# Mutating a minibinder against a DUF1795 protein

The target is a DUF1795 domain-containing protein from Morganellaceae: MNNTHDLAPFHFNQGSVMLPASWQDASILVLNSQDEKNGTSFTVSRDNLPWGLAFSQFAEREMTAISKQLKDYEAITHESGELNNFETETFEFRWRAPSGPVHQLMLLLNVPEQVLIFTGTCQGEMTATQREQMLAMMATFQPRDGQTDNG

The starting design is a 64-residue minibinder: MSRRERIIERLEEVLDENGIYVYGDLSGIGLSDDDFEELVDLMEKATNTLIAKLIIAVIFASNQ

In silico complex, binder last:
């Protein structure tokens, strides 16, 4: 049965369309800084939280898989927290890519309907300044449906 | 078709198979062909989509 009253807006830069709830945004936002001497990227991506799995269990399962597959994987920090009242798990690690050593900072965010993933990446070492910048950019996240000031 | 173009085509196929879309010019990636190809190979072998997303982040970090 076609159920058109279950449509919700899907927003993109130019506007929105109405889509059934079963459609998911599969896009990855990729940003680069042109000012950095070392290669950097900041990405926003998505995943699904399997029904019946706690968010922290999901995060640990994913990091276990990552630690087994990435060459020379080295965990640096792990922190559980909140951002805009959503649970977060933030992982910092290094590994050796074919292009050389990389340093990644990954924040998983438990939002309605999905896991939102922010990843800051530096080729080589991530300086303290770069780390602070990546975290600051992630911390500015604000959900669109929460028009916070004028209701 | 150049080797670089074939690697990009493989990347696009891996992204499509995983239901992932990356908007932008993939030809501007500043990796050697060998390094780029090995990263795409790693994406193809990734057993979960988060690993592929971490590799995408590395590929685009080289865009200088």
């Amino acid at each position: 049965m076609n159920n058109t009253h279950d449509l919700a807006p899907f927003h993109f830069n130019q506007g929105s369309v109405m889509l059934p709830a079963s459609w998911q945004d599969a896009s990855i936002l990729v940003l680069n800084s042109q000012d950095e001497k070392n290669g950097t990227s900041f990405t926003v991506s998505r995943d699904n939280l399997p029904w019946g799995l706690a968010f922290s269990q999901f995060a640990e399962r994913e990091m276990t898989a990552i630690s087994k597959q990435l060459k020379d994987y080295e965990a640096i920090t792990h922190e559980s927290g909140e951002l805009n009242n959503f649970e977060t798990e933030t992982f910092e690690f290094r590994w050796r890519a074919p292009s050389g050593p990389v340093h990644q900072l990954m924040l998983l965010l438990n939002v309605p309907e999905q896991v939102l993933i922010f990843t800051g990446t530096c080729q080589g070492e991530m300086t303290a300044t770069q780390r602070e910048q990546m975290l600051a950019m992630m911390a500015t996240f604000q959900p669109r449906d929460g028009q916070t000031d004028n209701g | 078709m150049s080797r670089r173009e074939r690697i990009i085509e493989r990347l696009e196929e891996v992204l499509d198979e995983n239901g992932i879309y990356v908007y932008g010019d993939l030809s501007g990636i500043g990796l050697s062909d060998d390094d780029f190809e090995e990263l795409v190979d790693l994406m193809e072998k990734a057993t979960n989509t988060l690993i592929a997303k971490l590799i995408i982040a590395v590929i685009f970090a080289s865009n200088q």

All structures and binding outcomes here are computed predictions, and none comes from an experiment.

The site spans the target's strands, a helix bearing E62, A65, I66 and Q69, and neighboring loops. Binder helix 3 lays L50, I51, L54 and V58 across a largely hydrophobic surface that includes target I66, F93, W95 and M106. Binder helix 2 meets the target loop at P98, while binder I20 and Y21 lie alongside target I28.

Each step mutates the template, meaning the best design so far.

## Step 1: L26F and N48T

L26F with N48T is predicted to be beneficial and becomes the template. In the loop before helix 3, binder N48 hydrogen-bonds to target E62. Threonine keeps that bond and also packs against E62, plausibly through its methyl group. Binder loop position 26 has no lasting target contact either way, but neither mutation is tested alone.

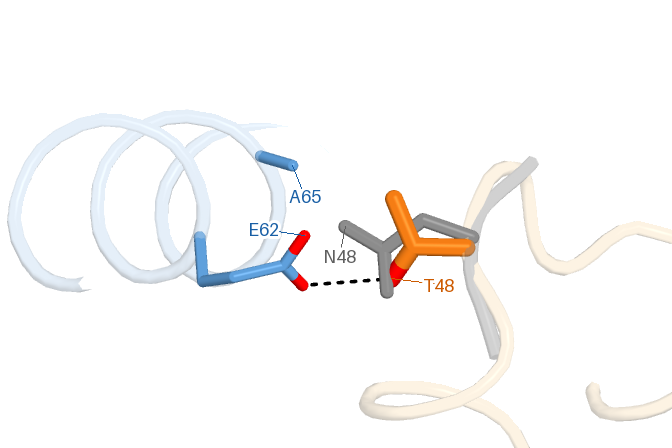
N48T beside target E62 and A65, with the old side chain gray, the new one orange and target residues blue. These views use one predicted model apiece and draw its polar contacts as dashes; a bond that most other predictions lack is treated as absent in the text.

## Step 2: L39T, E44K and T47K

L39T, E44K and T47K together outperform the template in silico and are carried forward. On helix 2, binder T39 rests against target P98 as leucine did, and position 44 stays off the interface. Binder loop residue K47 keeps the backbone hydrogen bond to target Q69 but loses threonine's side-chain bond and packing there. These contacts do not explain the gain.

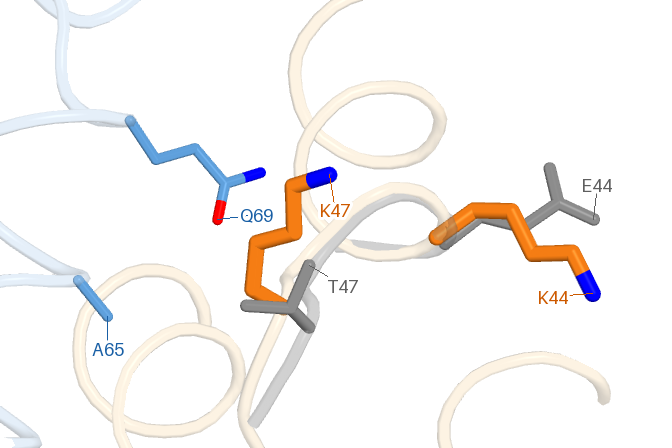
T47K and E44K with target A65 and Q69.

## Step 3: F60L

F60L is expected to enhance affinity and is kept. Both residues, near the end of helix 3, pack against target V30 and make a backbone hydrogen bond to target N32. Binder A61 now also touches target G39, so the smaller side chain may let the helix end settle closer.

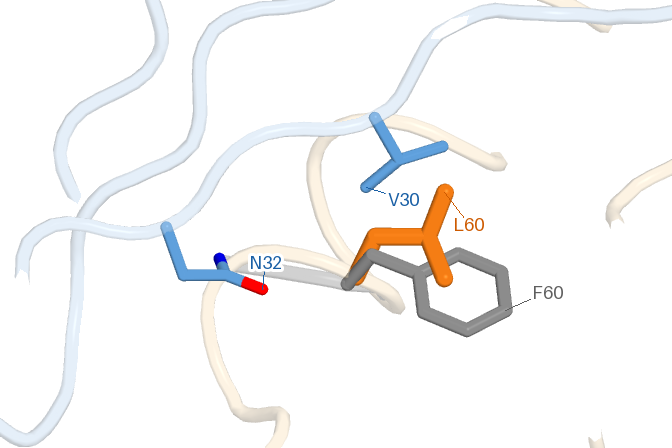
F60L with target V30 and N32.

## Step 4: R4K and S62N

R4K and S62N are jointly predicted to stabilize the complex, and both enter the template. Binder S62, on helix 3, has no persistent partner, whereas the longer asparagine hydrogen-bonds to target Q123. That bond is a plausible cause, although R4K, off the interface on helix 1, could contribute.

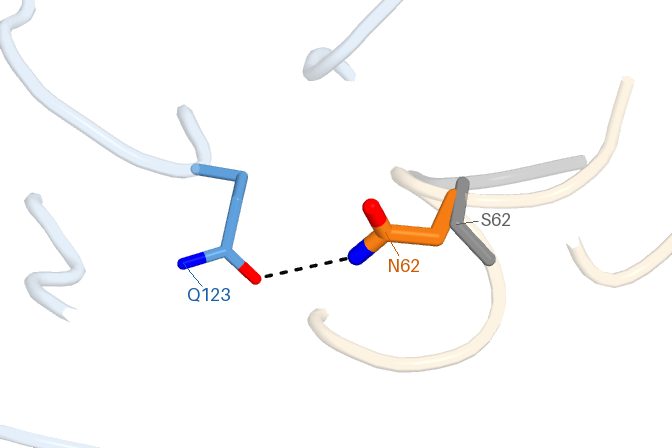
S62N with target Q123.

## Step 5: L42E

L42E is predicted to be deleterious and is dropped. In the template, binder L42 on helix 2 packs against target W95. Glutamate gives this up and only grazes target Q69 and P98, while binder L50 gains contact with target I66. A carboxylate is probably a poorer neighbor than leucine for the tryptophan ring.

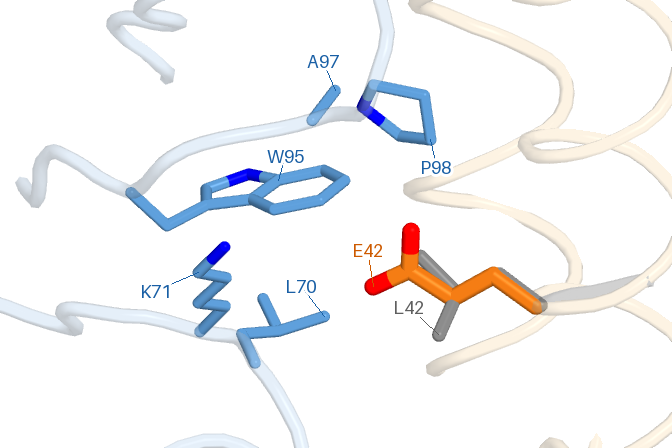
L42E with target L70, K71, W95, A97 and P98.

## Step 6: Y23D and L42E

Combining Y23D with L42E is predicted to be neutral, so the template stands. Binder E42 lies against target P98 instead of W95, and binder L50 again reaches target I66. Y23D appears to offset the cost of L42E, but this loop position has no regular target contact to show how.

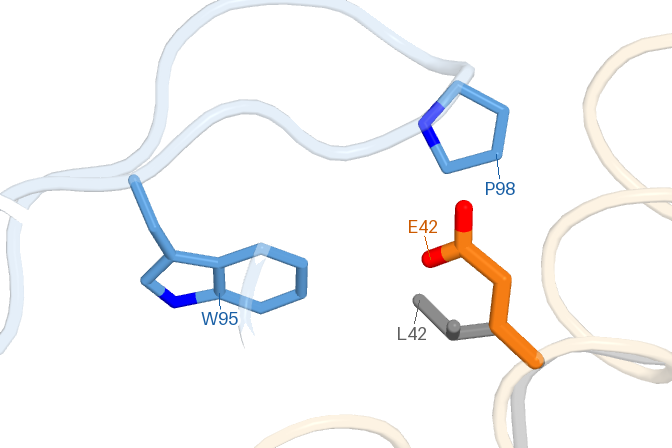
L42E with target W95 and P98.

## Step 7: G28K and L42E

G28K with L42E underperforms in silico and is set aside. Binder loop position 28 stays clear of the target, while position 42 again trades target W95 for P98. Binder L50 picks up target I66 and binder N63 hydrogen-bonds to target N32, apparently without making up the loss.

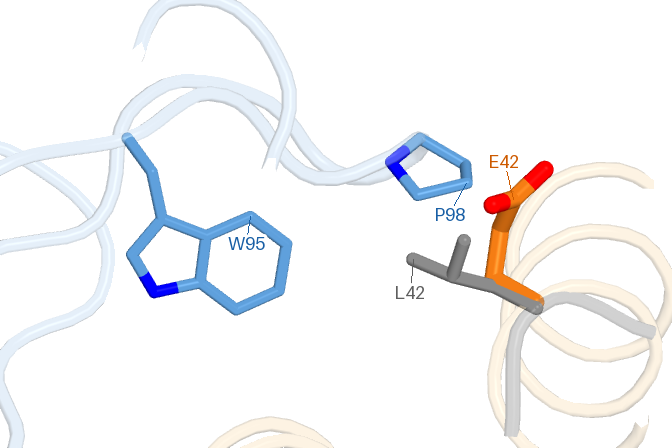
L42E beside target W95 and P98.

## Step 8: E38Q

E38Q is predicted to be tolerated, with no clear gain, and is not adopted. Either side chain packs from helix 2 against target P98, suggesting that this contact does not need the negative charge.

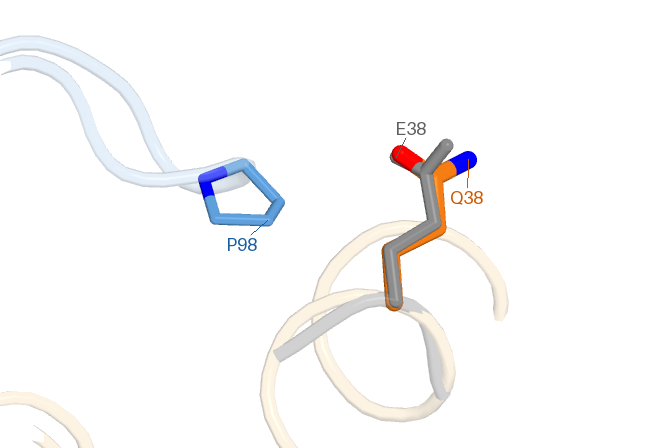
E38Q with target P98.

## Step 9: R10T, E38Q and L42E

R10T, E38Q and L42E together are predicted to be severely damaging, and none is kept. Binder Q38 and E42 both touch target P98, position 42 loses target W95, and binder L50 gains target I66. These familiar shifts leave the size of the drop unexplained. Binder R10, off the interface on helix 1, might support the fold, or the mutations may compound one another.

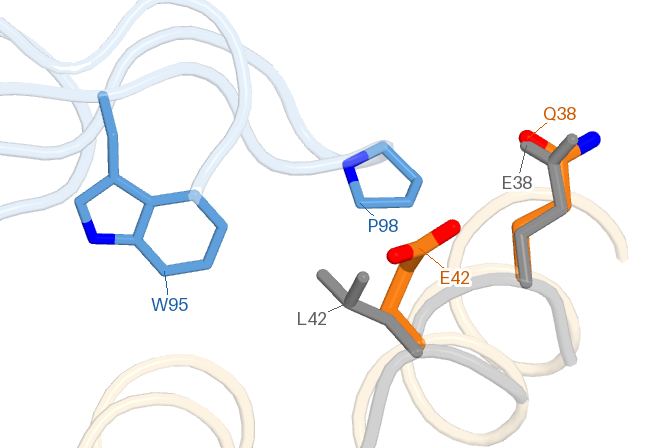
L42E and E38Q with target W95 and P98.

## Step 10: I56L

The prediction for I56L is neutral, leaving the template unchanged. Both isomers only brush target I28 from helix 3, so their different branching probably matters little.

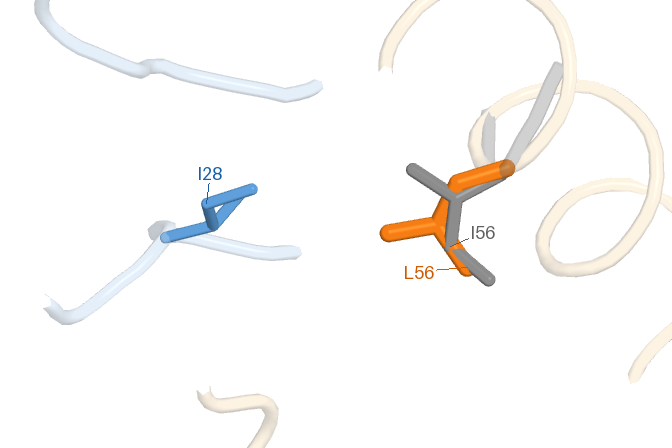
I56L with target I28.

## Step 11: Y21F, D35L and I51K

Y21F, D35L and I51K are predicted to destabilize the complex greatly and are discarded. In the template, binder loop residue Y21 packs against target A26 and pairs its backbone with target I28. Binder D35, on helix 2, touches target P98 and S99, and binder I51, on helix 3, nestles against target A65, I66 and Q69.

The mutant cannot be placed reliably, so its contacts are unknown. Burying a lysine charge at position 51 is a reasonable suspect, though the other mutations may share the blame.

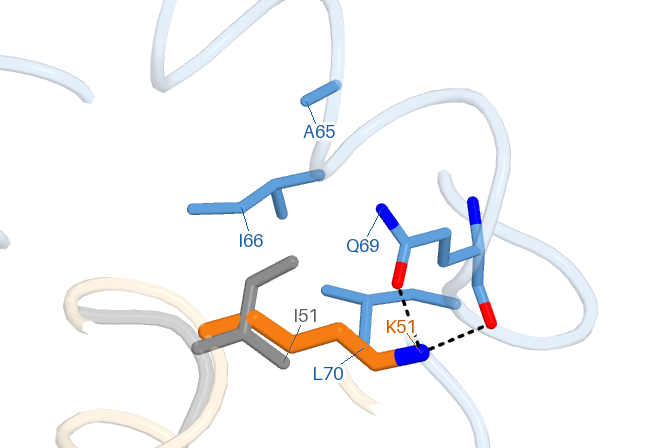
I51K with target A65, I66, Q69 and L70.

## Step 12: I20S and E38I

I20S with E38I is expected to reduce affinity sharply and is rejected. Binder I20 normally packs against target I28, and binder E38 against target P98, but the mutant's position on the target is uncertain. Serine offers much less hydrophobic surface, and branched isoleucine may fit helix 2 poorly. Either could matter.

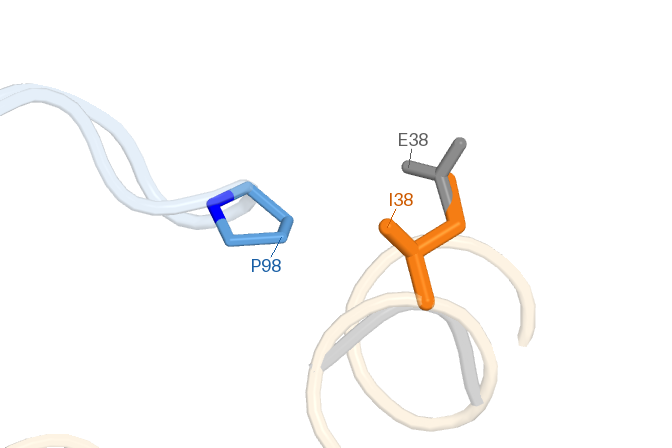
E38I with target P98.

## Step 13: L50G

In silico, L50G underperforms the template, so leucine stays. From helix 3, binder L50 packs against target E62, M106 and I117, whereas glycine scarcely reaches E62. Removing the side chain likely leaves a hollow and may also loosen the helix.

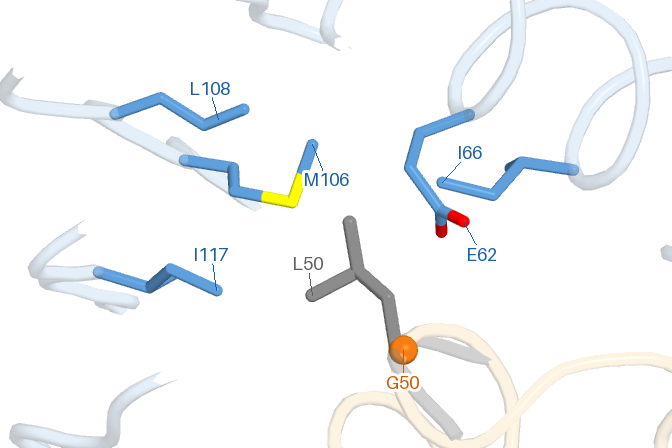
L50G with target E62, I66, M106, L108 and I117.

## Step 14: Q64Y

Q64Y is predicted to be neutral and is not retained. The binder's terminal glutamine skims target K37, while tyrosine packs against target N38. A new contact from a presumably mobile chain end may be worth little.

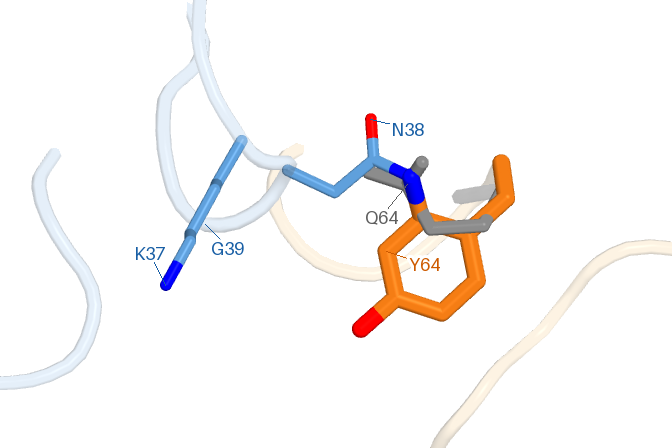
Q64Y with target K37, N38 and G39.

## Step 15: A46T and V58L

A46T and V58L together are predicted to be strongly deleterious, and the template holds. Binder loop residue A46 lightly touches target Q69, and binder V58, on helix 3, fits against target W95 and V102. No trustworthy arrangement emerges for the mutant. Both mutations add bulk, so crowding at either position is possible.

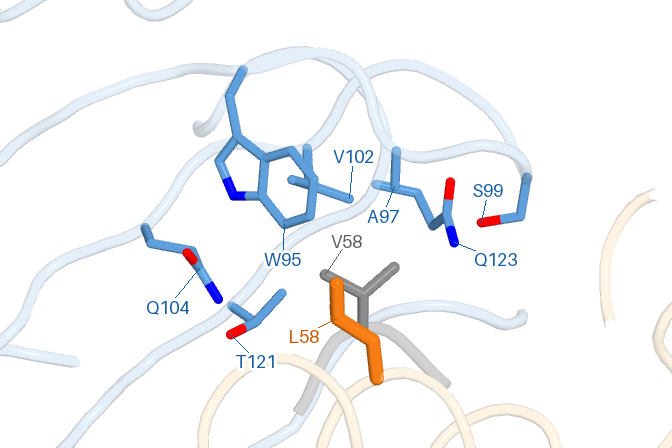
V58L with target W95, A97, S99, V102, Q104, T121 and Q123.

## Step 16: T48K

T48K is predicted to be highly damaging and is dropped. Binder T48 hydrogen-bonds to and packs against target E62. Lysine forms a salt bridge with E62 and packs against it and target A65, but also brings its positive charge near target R61. That repulsion, perhaps with the loss of threonine's compact fit, seems to outweigh the salt bridge.

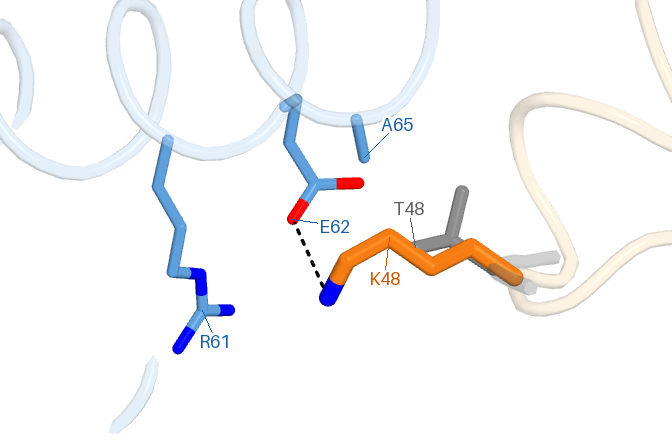
T48K with target R61, E62 and A65.

## Step 17: I20K, K47N and Q64Y

I20K, K47N and Q64Y are expected to reduce affinity substantially and are not carried forward. In the template, binder I20 packs against target I28, binder K47 makes a backbone hydrogen bond to target Q69, and binder Q64 grazes target K37. The mutant's modelled placement is too doubtful to interpret.

Since Q64Y alone is neutral, suspicion falls on the other mutations. A need for hydrophobic packing at binder position 20 would fit step 12 too, though neither step isolates it.

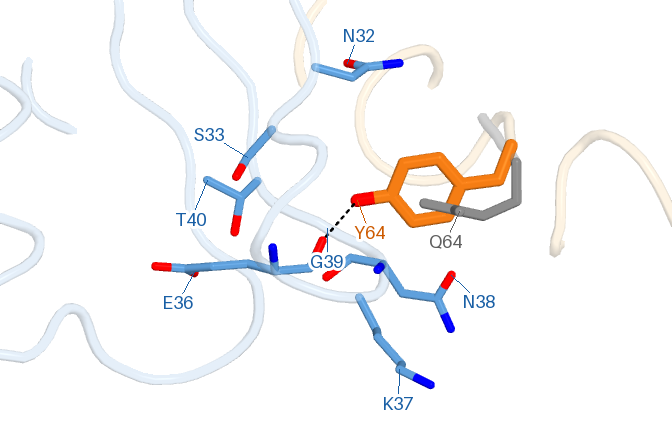
Q64Y with target N32, S33, E36, K37, N38, G39 and T40.

## The resulting design

The best design is the template made in step 4: MSRKERIIERLEEVLDENGIYVYGDFSGIGLSDDDFEETVDLMKKAKTTLIAKLIIAVILANNQ

It carries R4K, L26F, L39T, E44K, T47K, N48T, F60L and S62N. It far outperforms the starting design in silico, and its interface is predicted with confidence.

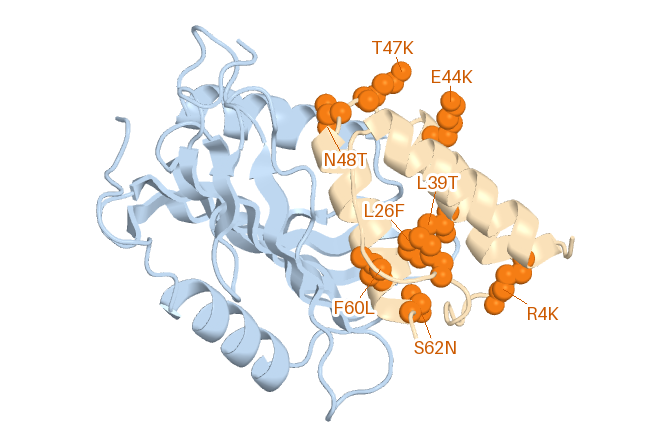
The whole final complex, with the target pale blue, the binder pale orange and side chains that differ from the start as orange spheres.

## What this target wants from a binder

The predictions favor a hydrophobic face on helix 3. Binder L50 meets target M106 and I117, I51 meets the target helix, L54 sits against target I66 and F93, and I55 and V58 cover target W95. Of these, only L50 is tested alone. On helix 2, leucine is preferred to glutamate at position 42, beside target W95, while position 38 accepts glutamate or glutamine against target P98.

Around this core, the predictions favor leucine over phenylalanine at binder position 60, and compact, uncharged threonine over lysine at 48, beside target R61 and E62. Asparagine at binder position 62 and isoleucine at 20 also look useful, although that evidence comes from combined mutations. Backbone hydrogen bonds to target I28, N32 and Q69 persist from the start to the best design.

The predictions argue against stripping the side chain from binder position 50, placing lysine at 48 and, in most contexts, placing glutamate at 42. More tentatively, they discourage charge at 51, polar residues at 20 and extra bulk at 46 or 58.